A surface that mixes charges, nonpolar side chains and loop backbone poses a problem of compensation: a binder must replace the water it strips from polar groups while fitting the greasy patches between them. Here that surface belonged to a bacterial nucleotidyltransferase domain-containing protein, and the binder was an antibody Fv. All structures and binding effects described here were computational predictions, not measurements.

Target sequence: MVHRIVERFGPEKIILFGSHARGDAGPDSDVDLLVVMPVTGSKRDKMVEIGVALHDIPLPKDIIVTTPEDFEWRKEIVGTIERSAVQEGKVLYARTEYGAIHAPRSRVRAHSPSAA

Starting design: VH: EVQLQQSGPELVQPGASVKISCKTSGYTFTRYAIHWVKQSHGKSLEWIGGIWFDNGRTSYKQSFKDKATLTVDKSSSTAYMELNSLTSEDSAVYYCATTLFAYWGQGTLVTVSA VL: DILLTQSPAILSVSPGERVSFSCRASQSVEDGLHWFQQRINGSPRLLIEYAFKLISGIPSRFSGSGSGTDFTLTINSVESEDIADYYCQQLWELPVTFGSGTKLEIK

Predicted complex (target, then binder):
Amino acid sequence: MVHRIVERFGPEKIILFGSHARGDAGPDSDVDLLVVMPVTGSKRDKMVEIGVALHDIPLPKDIIVTTPEDFEWRKEIVGTIERSAVQEGKVLYARTEYGAIHAPRSRVRAHSPSAA
Amino acid sequence: EVQLQQSGPELVQPGASVKISCKTSGYTFTRYAIHWVKQSHGKSLEWIGGIWFDNGRTSYKQSFKDKATLTVDKSSSTAYMELNSLTSEDSAVYYCATTLFAYWGQGTLVTVSA
Amino acid sequence: DILLTQSPAILSVSPGERVSFSCRASQSVEDGLHWFQQRINGSPRLLIEYAFKLISGIPSRFSGSGSGTDFTLTINSVESEDIADYYCQQLWELPVTFGSGTKLEIK
Repeated sequence: MVHRIVERFGPEKIILFGSHARGDAGPDSDVDLLVVMPVTGSKRDKMVEIGVALHDIPLPKDIIVTTPEDFEWRKEIVGTIERSAVQEGKVLYARTEYGAIHAPRSRVRAHSPSAA
Repeated sequence: EVQLQQSGPELVQPGASVKISCKTSGYTFTRYAIHWVKQSHGKSLEWIGGIWFDNGRTSYKQSFKDKATLTVDKSSSTAYMELNSLTSEDSAVYYCATTLFAYWGQGTLVTVSA
Repeated sequence: DILLTQSPAILSVSPGERVSFSCRASQSVEDGLHWFQQRINGSPRLLIEYAFKLISGIPSRFSGSGSGTDFTLTINSVESEDIADYYCQQLWELPVTFGSGTKLEIK
């Protein structure tokens, strides 16, 4: 899943949040992904495009797209998905200035780990 | 679908330089990295470095910092690795690979004649 | 640098047997460990991402397990096409590192 999103869409960051990030997911729980990426058109169209690319994966999924700009200010606002992802999420992928890293699945609360 | 096509085999003399190409196809965006990997005969895979295609930013393993130079040409969708001051220890197969190593080139054999 | 140690260097098994490949990291990478297959004269092929996530198109006889520092790749019933070298890889931090590899031979 992560490798397909990265290789086909070139995001800046992918964060797992919700029940799977908390470790209390059931068999019917959605995999909640926040995809941080530049968008040149509609975010809704990009969310649909990513969903189509993952259609053959049998897991229930909820894909939310945010831009890097929106991510940076919304992560500080109570009630946003971005803030929830930062507080309880696990970074699955982060582009660093010097390379691509499968970031650890640890929580994003303090910092995303970086190897650079 | 993403594909990586590398340039053909190289036979070179010690002290020379070689420039290997890795042409990418199947991308509709430039936000991806190309990694370079060395494989000597009978040895493991060794990461040389990587370059972001959109801005040309590079990262190198310390041991390759003075040996390899990575560049990209956006207009031709091609990444390059130049190896300088070649010795017999540089004889290997060299691979390029995409951001998360999901796609690999076919490899380029470099042979440095003694 | 994160060192990945693979053991044994060579596994020799009969067709249909279950085989396991070991990879140990010098520090925790949580589940950020990935597995590759390389057949003779071929390029590396990604089999498993994130310790246990099977890549689409890879046969279901392949599976992965582990987290932290100890990881295992398993083939539950080896087939002749599985003759290859197998590598683990970490992308947790730069530099990217690979294990030394395990060669699978069929008796």

Residues are numbered sequentially along each chain, not by an antibody convention. At the start, the heavy chain lay against the target's N-terminal helix, around Val6 and Glu7, and the loop running from Arg95. The light chain met the target's N-terminus, its Leu92 strand and the loop around His102.

## Trial 1: heavy-chain Phe29Asn

The Phe29Asn variant was predicted to gain strength over the starting design. In CDR-H1, the phenyl ring had rested on target Arg8, Phe9 and Gly10, whereas the amide hydrogen-bonded to the backbone of Arg8. Helix ends often leave backbone groups unpaired, so a polar partner plausibly suited this spot. The variant became the running best.

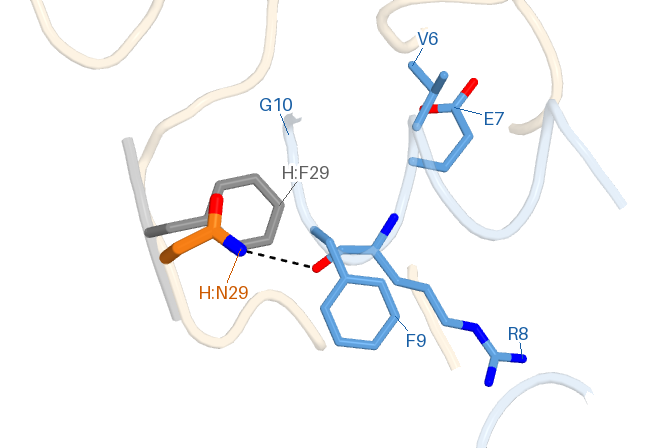
Heavy-chain Phe29Asn beside target Val6 to Gly10, with the old side chain gray, the new one orange and target residues blue. Only one of the repeated predictions is pictured each time, with dashes for its possible hydrogen bonds; the text counts only contacts that most of the models share.

## Trial 2: light-chain Leu91Phe

Leu91Phe brought a loss in predicted affinity. The CDR-L3 leucine had packed against target Ile101; phenylalanine instead touched Ala103 and made a backbone hydrogen bond with it. Elsewhere some packing was gained, but heavy-chain Arg57 lost its salt bridge to target Glu97 and light-chain Leu94 left Tyr98. The larger ring may have unsettled the target loop. Leucine stayed.

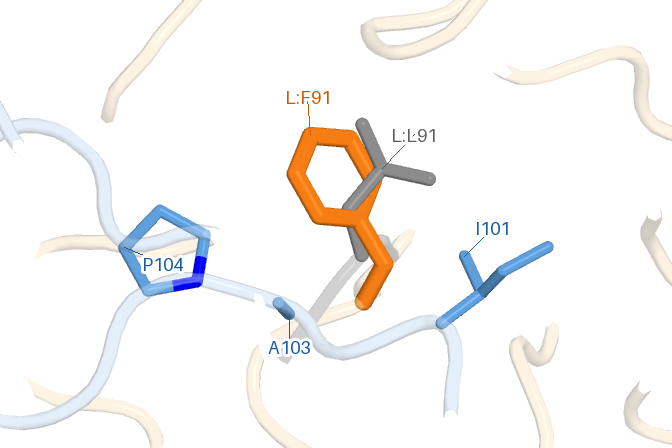
Light-chain Leu91Phe with target Ile101, Ala103 and Pro104.

## Trial 3: heavy-chain Thr58Ala

Thr58Ala was a probable wash for modelled binding. Neither side chain at this CDR-H2 position touched the target steadily, so removing the hydroxyl presumably cost little. Threonine was retained.

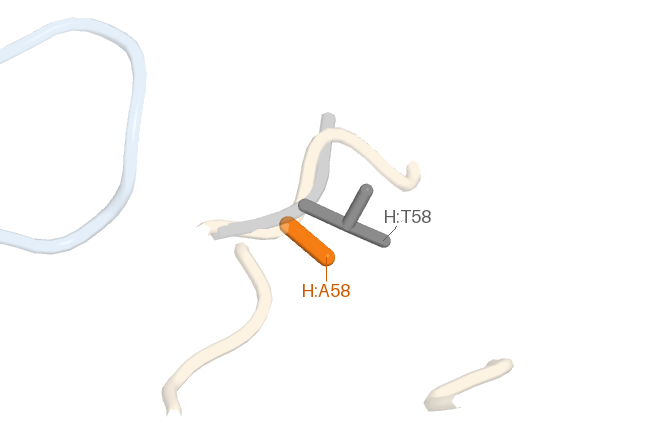
Heavy-chain Thr58Ala, with no target residue near enough to draw.

## Trial 4: heavy-chain Arg31Phe

The binder bearing Arg31Phe was predicted to engage the target less tightly than the running best. Phenylalanine preserved this CDR-H1 residue's packing on target Gly10 and Pro38, but could not hydrogen-bond to the Gly10 backbone as arginine had. Light-chain Glu49 also lost a hydrogen bond to target His3. The mutation was dropped.

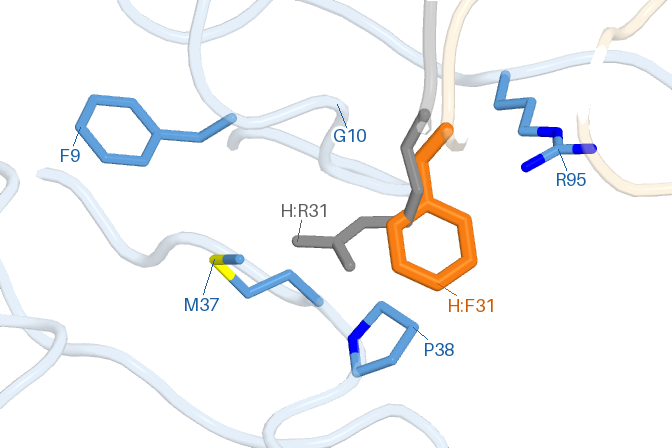
Heavy-chain Arg31Phe near target Phe9, Gly10, Pro38 and Arg95.

## Trial 5: heavy-chain Arg31Lys

The interaction made by the Arg31Lys variant lost computed strength against the running best. Lysine still touched target Gly10, but gave up the backbone hydrogen bond and the Pro38 contact, and brought its charge near target Arg95. Positive charge alone was apparently no substitute for arginine, which stayed.

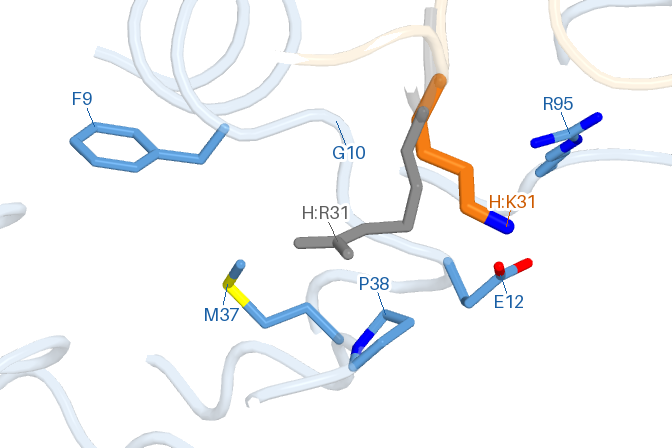
Heavy-chain Arg31Lys near target Gly10, Glu12, Pro38 and Arg95.

## Trial 6: heavy-chain Thr99Asp and Leu100Tyr

Together, Thr99Asp and Leu100Tyr caused a large loss in predicted affinity. Both original CDR-H3 residues had packed on target Val6 and Tyr93 and made backbone hydrogen bonds to Glu7, with leucine also reaching His3 and Ile101. The variant could not be placed reliably on the target. Charge or bulk may have disturbed this largely nonpolar patch, but the effects could not be separated. Neither mutation was kept.

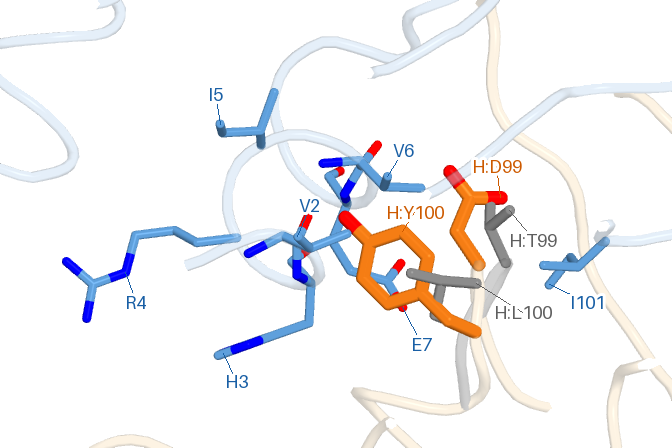
Heavy-chain Thr99Asp and Leu100Tyr, laid onto the earlier pose, beside target Val2 to Glu7 and Ile101.

## Trial 7: heavy-chain Thr99Tyr

Thr99Tyr alone was a probable severe impairment of modelled binding. Again the binding arrangement became uncertain, leaving no new contacts to interpret. Threonine's position against target Val6 and Tyr93 seemed to favor a compact, uncharged residue, a reading consistent with both replacements. Threonine remained.

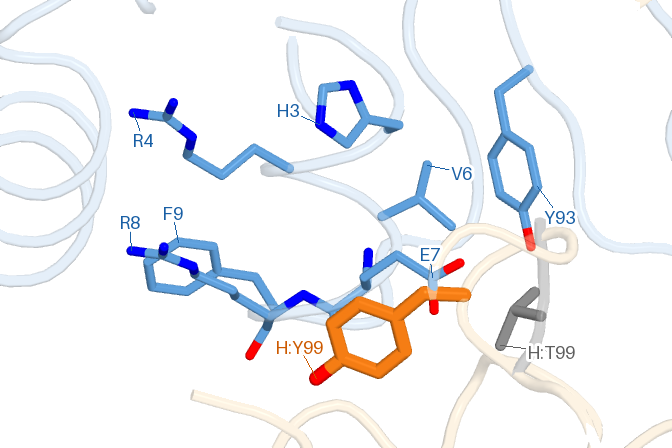
Heavy-chain Thr99Tyr, laid onto the earlier pose, near target Val6, Glu7 and Tyr93.

## Trial 8: heavy-chain Arg57Lys

The binder bearing Arg57Lys was expected to hold the target about as tightly as the running best. The CDR-H2 arginine had formed a salt bridge with target Glu97, while lysine found no lasting partner. The ion pair may have been worth little, as is common where water competes. Arginine was retained.

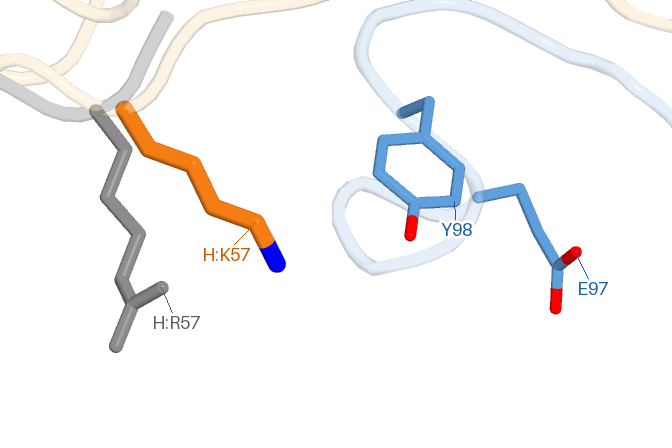
Heavy-chain Arg57Lys with target Glu97 and Tyr98.

## Trial 9: light-chain Asp31Leu

The Asp31Leu variant gained predicted strength over the running best. The CDR-L1 aspartate had paired with target Lys90 and Arg105, yet leucine made no steady contact, so local interactions did not explain the gain. The binder shifted, bringing heavy-chain Tyr27 and Asn29 onto target Glu7 and breaking the bridge between heavy-chain Arg57 and target Glu97. Releasing the aspartate perhaps allowed a better overall fit. The mutation was carried forward.

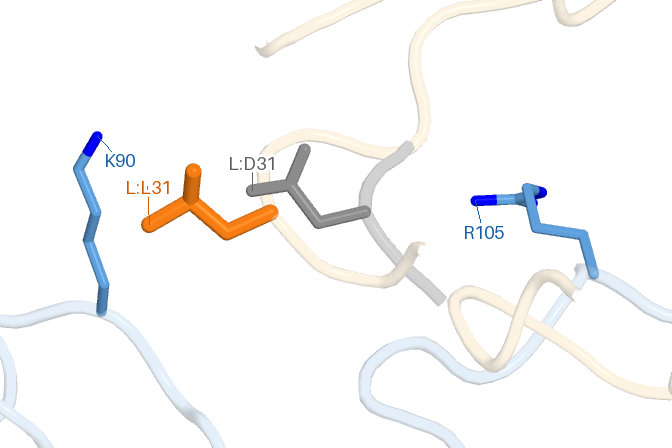
Light-chain Asp31Leu with target Lys90 and Arg105.

## Trial 10: heavy-chain Trp52Asn

Trp52Asn lowered the computed affinity. The CDR-H2 indole had packed against target Arg95 and Tyr98; asparagine instead touched Gly99 and hydrogen-bonded to the Glu97 backbone. The pose moved, and heavy-chain His35 lost its hold on Tyr98. A small amide probably could not replace a broad aromatic face, and tryptophan stayed.

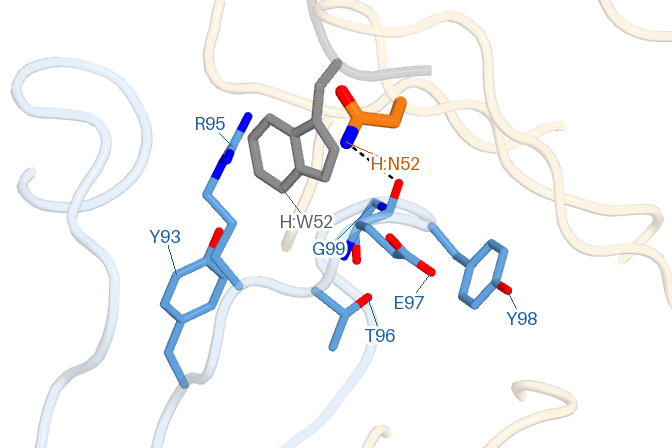
Heavy-chain Trp52Asn beside target Tyr93 and Arg95 to Gly99.

## Trial 11: light-chain Val96Tyr

Val96Tyr was a probable improvement in modelled binding. Valine in CDR-L3 had made no stable contact, whereas tyrosine packed on target Ala100 and hydrogen-bonded to the backbone of Tyr98 and Ala100. Its reach and polar tip likely supplied partners this loop could use, although light-chain Glu49 lost a hydrogen bond to target His3. The variant became the running best.

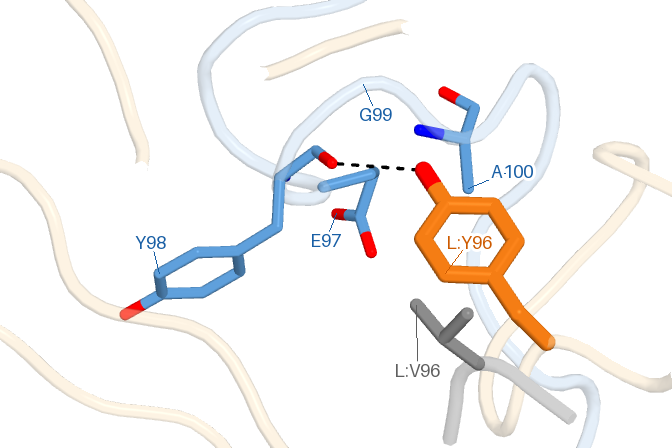
Light-chain Val96Tyr beside target Glu97 to Ala100.

## Trial 12: light-chain Tyr50Ser

The binder bearing Tyr50Ser was predicted to engage the target far less tightly than the running best. The CDR-L2 tyrosine had packed on target Val2 and Leu92 and hydrogen-bonded to the Leu92 backbone. Serine did neither, and the binder shifted. A hydroxyl seemed useless without the ring that positioned it and covered the nonpolar surface. Tyrosine was kept.

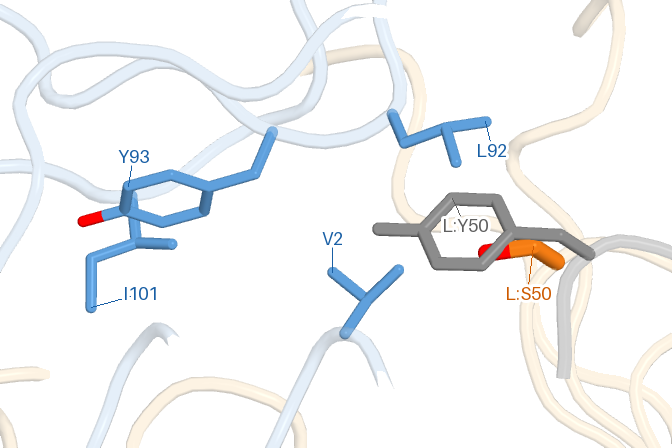
Light-chain Tyr50Ser with target Val2, Leu92, Tyr93 and Ile101.

## Trial 13: heavy-chain Arg31Glu

The Arg31Glu variant roughly kept the predicted strength of the running best. By now arginine bonded to the target's Gly10 backbone and formed a salt bridge with Glu12, but also pressed against the like-charged Arg95. Glutamate only grazed this region. Lost attraction and relieved repulsion may have cancelled, though the earlier substitutions were made before the pose shifted, and no single contact explained them all. Arginine stayed.

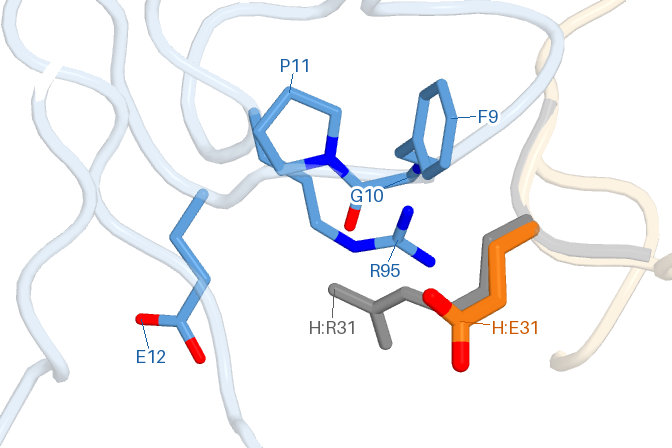
Heavy-chain Arg31Glu near target Gly10, Glu12 and Arg95.

## Trial 14: light-chain Lys53Phe and Trp92Phe

Lys53Phe with Trp92Phe gave a gain in predicted affinity. In CDR-L2, Phe53 kept lysine's contacts with target Met1 and Leu59 and added Val31, a nonpolar group suited to an uncharged ring. In CDR-L3, Phe92 reproduced tryptophan's packing and backbone hydrogen bonds with target Ile101 and His102. Neither mutation was tested alone, so the credit belonged to the pair, and both were carried forward.

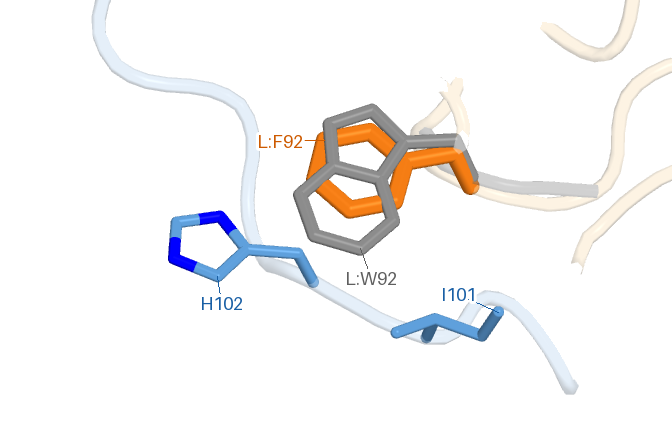
Light-chain Trp92Phe with target Ile101 and His102.

## Trial 15: light-chain Phe92Leu

Phe92Leu was a probable wash in the computed binding. Leucine lost contact with target Ile101 but retained the packing and backbone pairing with His102. Since main-chain bonds need no particular side chain, an aromatic ring appeared dispensable here. Phenylalanine remained.

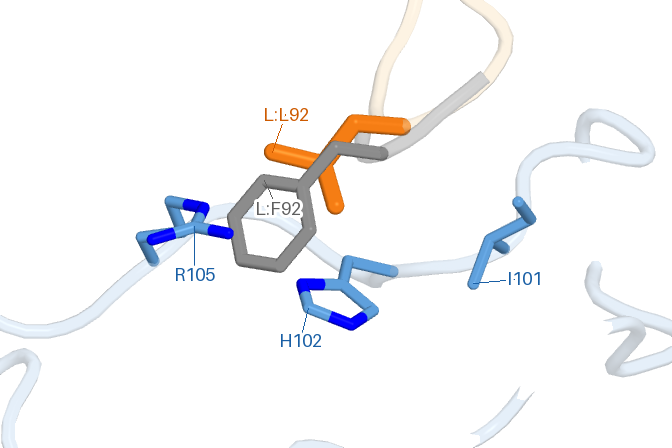
Light-chain Phe92Leu with target Ile101, His102 and Arg105.

## Trial 16: heavy-chain Trp52Tyr

The binder bearing Trp52Tyr was predicted to bind about as tightly as the running best. Tyrosine preserved the packing on target Arg95 and Tyr98 and added a hydrogen bond to the Arg95 backbone. Set beside the asparagine result, this suggested that aromatic surface mattered more than an extra polar bond. Tryptophan was retained.

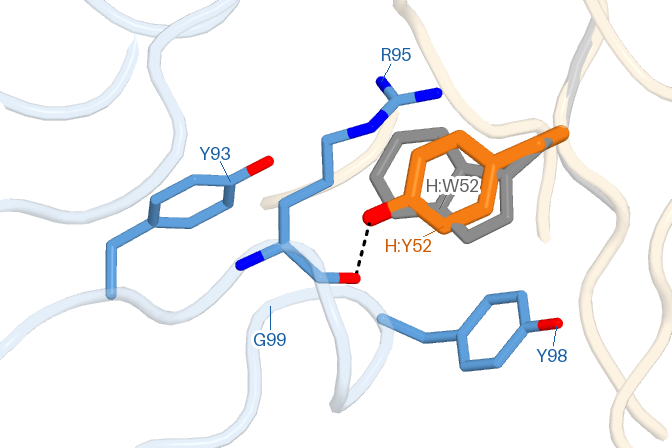
Heavy-chain Trp52Tyr with target Tyr93, Arg95, Tyr98 and Gly99.

## What the predictions favored

The best design overall came from trial 14 and combined heavy-chain Phe29Asn with light-chain Asp31Leu, Lys53Phe, Trp92Phe and Val96Tyr. It was predicted to bind far better than the starting design, with a confidently modelled interface.

Final design: VH: EVQLQQSGPELVQPGASVKISCKTSGYTNTRYAIHWVKQSHGKSLEWIGGIWFDNGRTSYKQSFKDKATLTVDKSSSTAYMELNSLTSEDSAVYYCATTLFAYWGQGTLVTVSA VL: DILLTQSPAILSVSPGERVSFSCRASQSVELGLHWFQQRINGSPRLLIEYAFFLISGIPSRFSGSGSGTDFTLTINSVESEDIADYYCQQLFELPYTFGSGTKLEIK

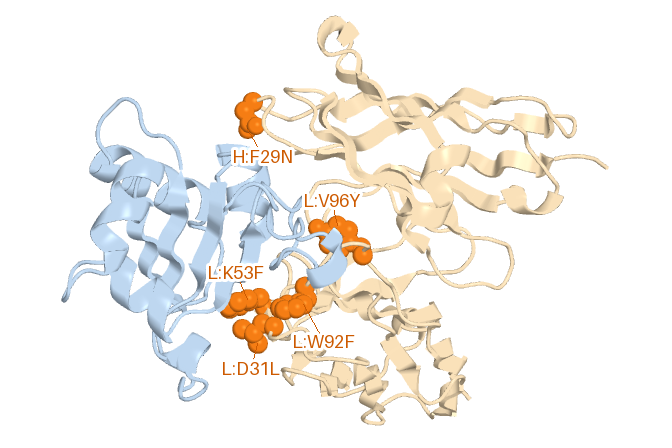
The final complex, with the target pale blue, the binder pale orange and side chains that differ from the start as orange spheres.

The predictions favored a compact, uncharged heavy-chain Thr99, alongside Leu100, against target Val6 and Tyr93, and light-chain Tyr50 against target Val2 and Leu92. Heavy-chain position 52 did best with an aromatic face on target Arg95 and Tyr98. Target backbone was well served by heavy-chain Asn29 at the helix end and light-chain Tyr96 along the loop. In the light chain, leucine was preferred to aspartate at 31, phenylalanines at 53 and 92 were favored as a pair, and 92 also accepted leucine.

The changes to avoid were added bulk at heavy-chain 99 or light-chain 91, small polar replacements at heavy-chain 52 or light-chain 50, and phenylalanine or lysine at heavy-chain 31. Several salt bridges were given up without predicted cost, so this target seemed to reward close packing and hydrogen bonds to its backbone more than charge pairing.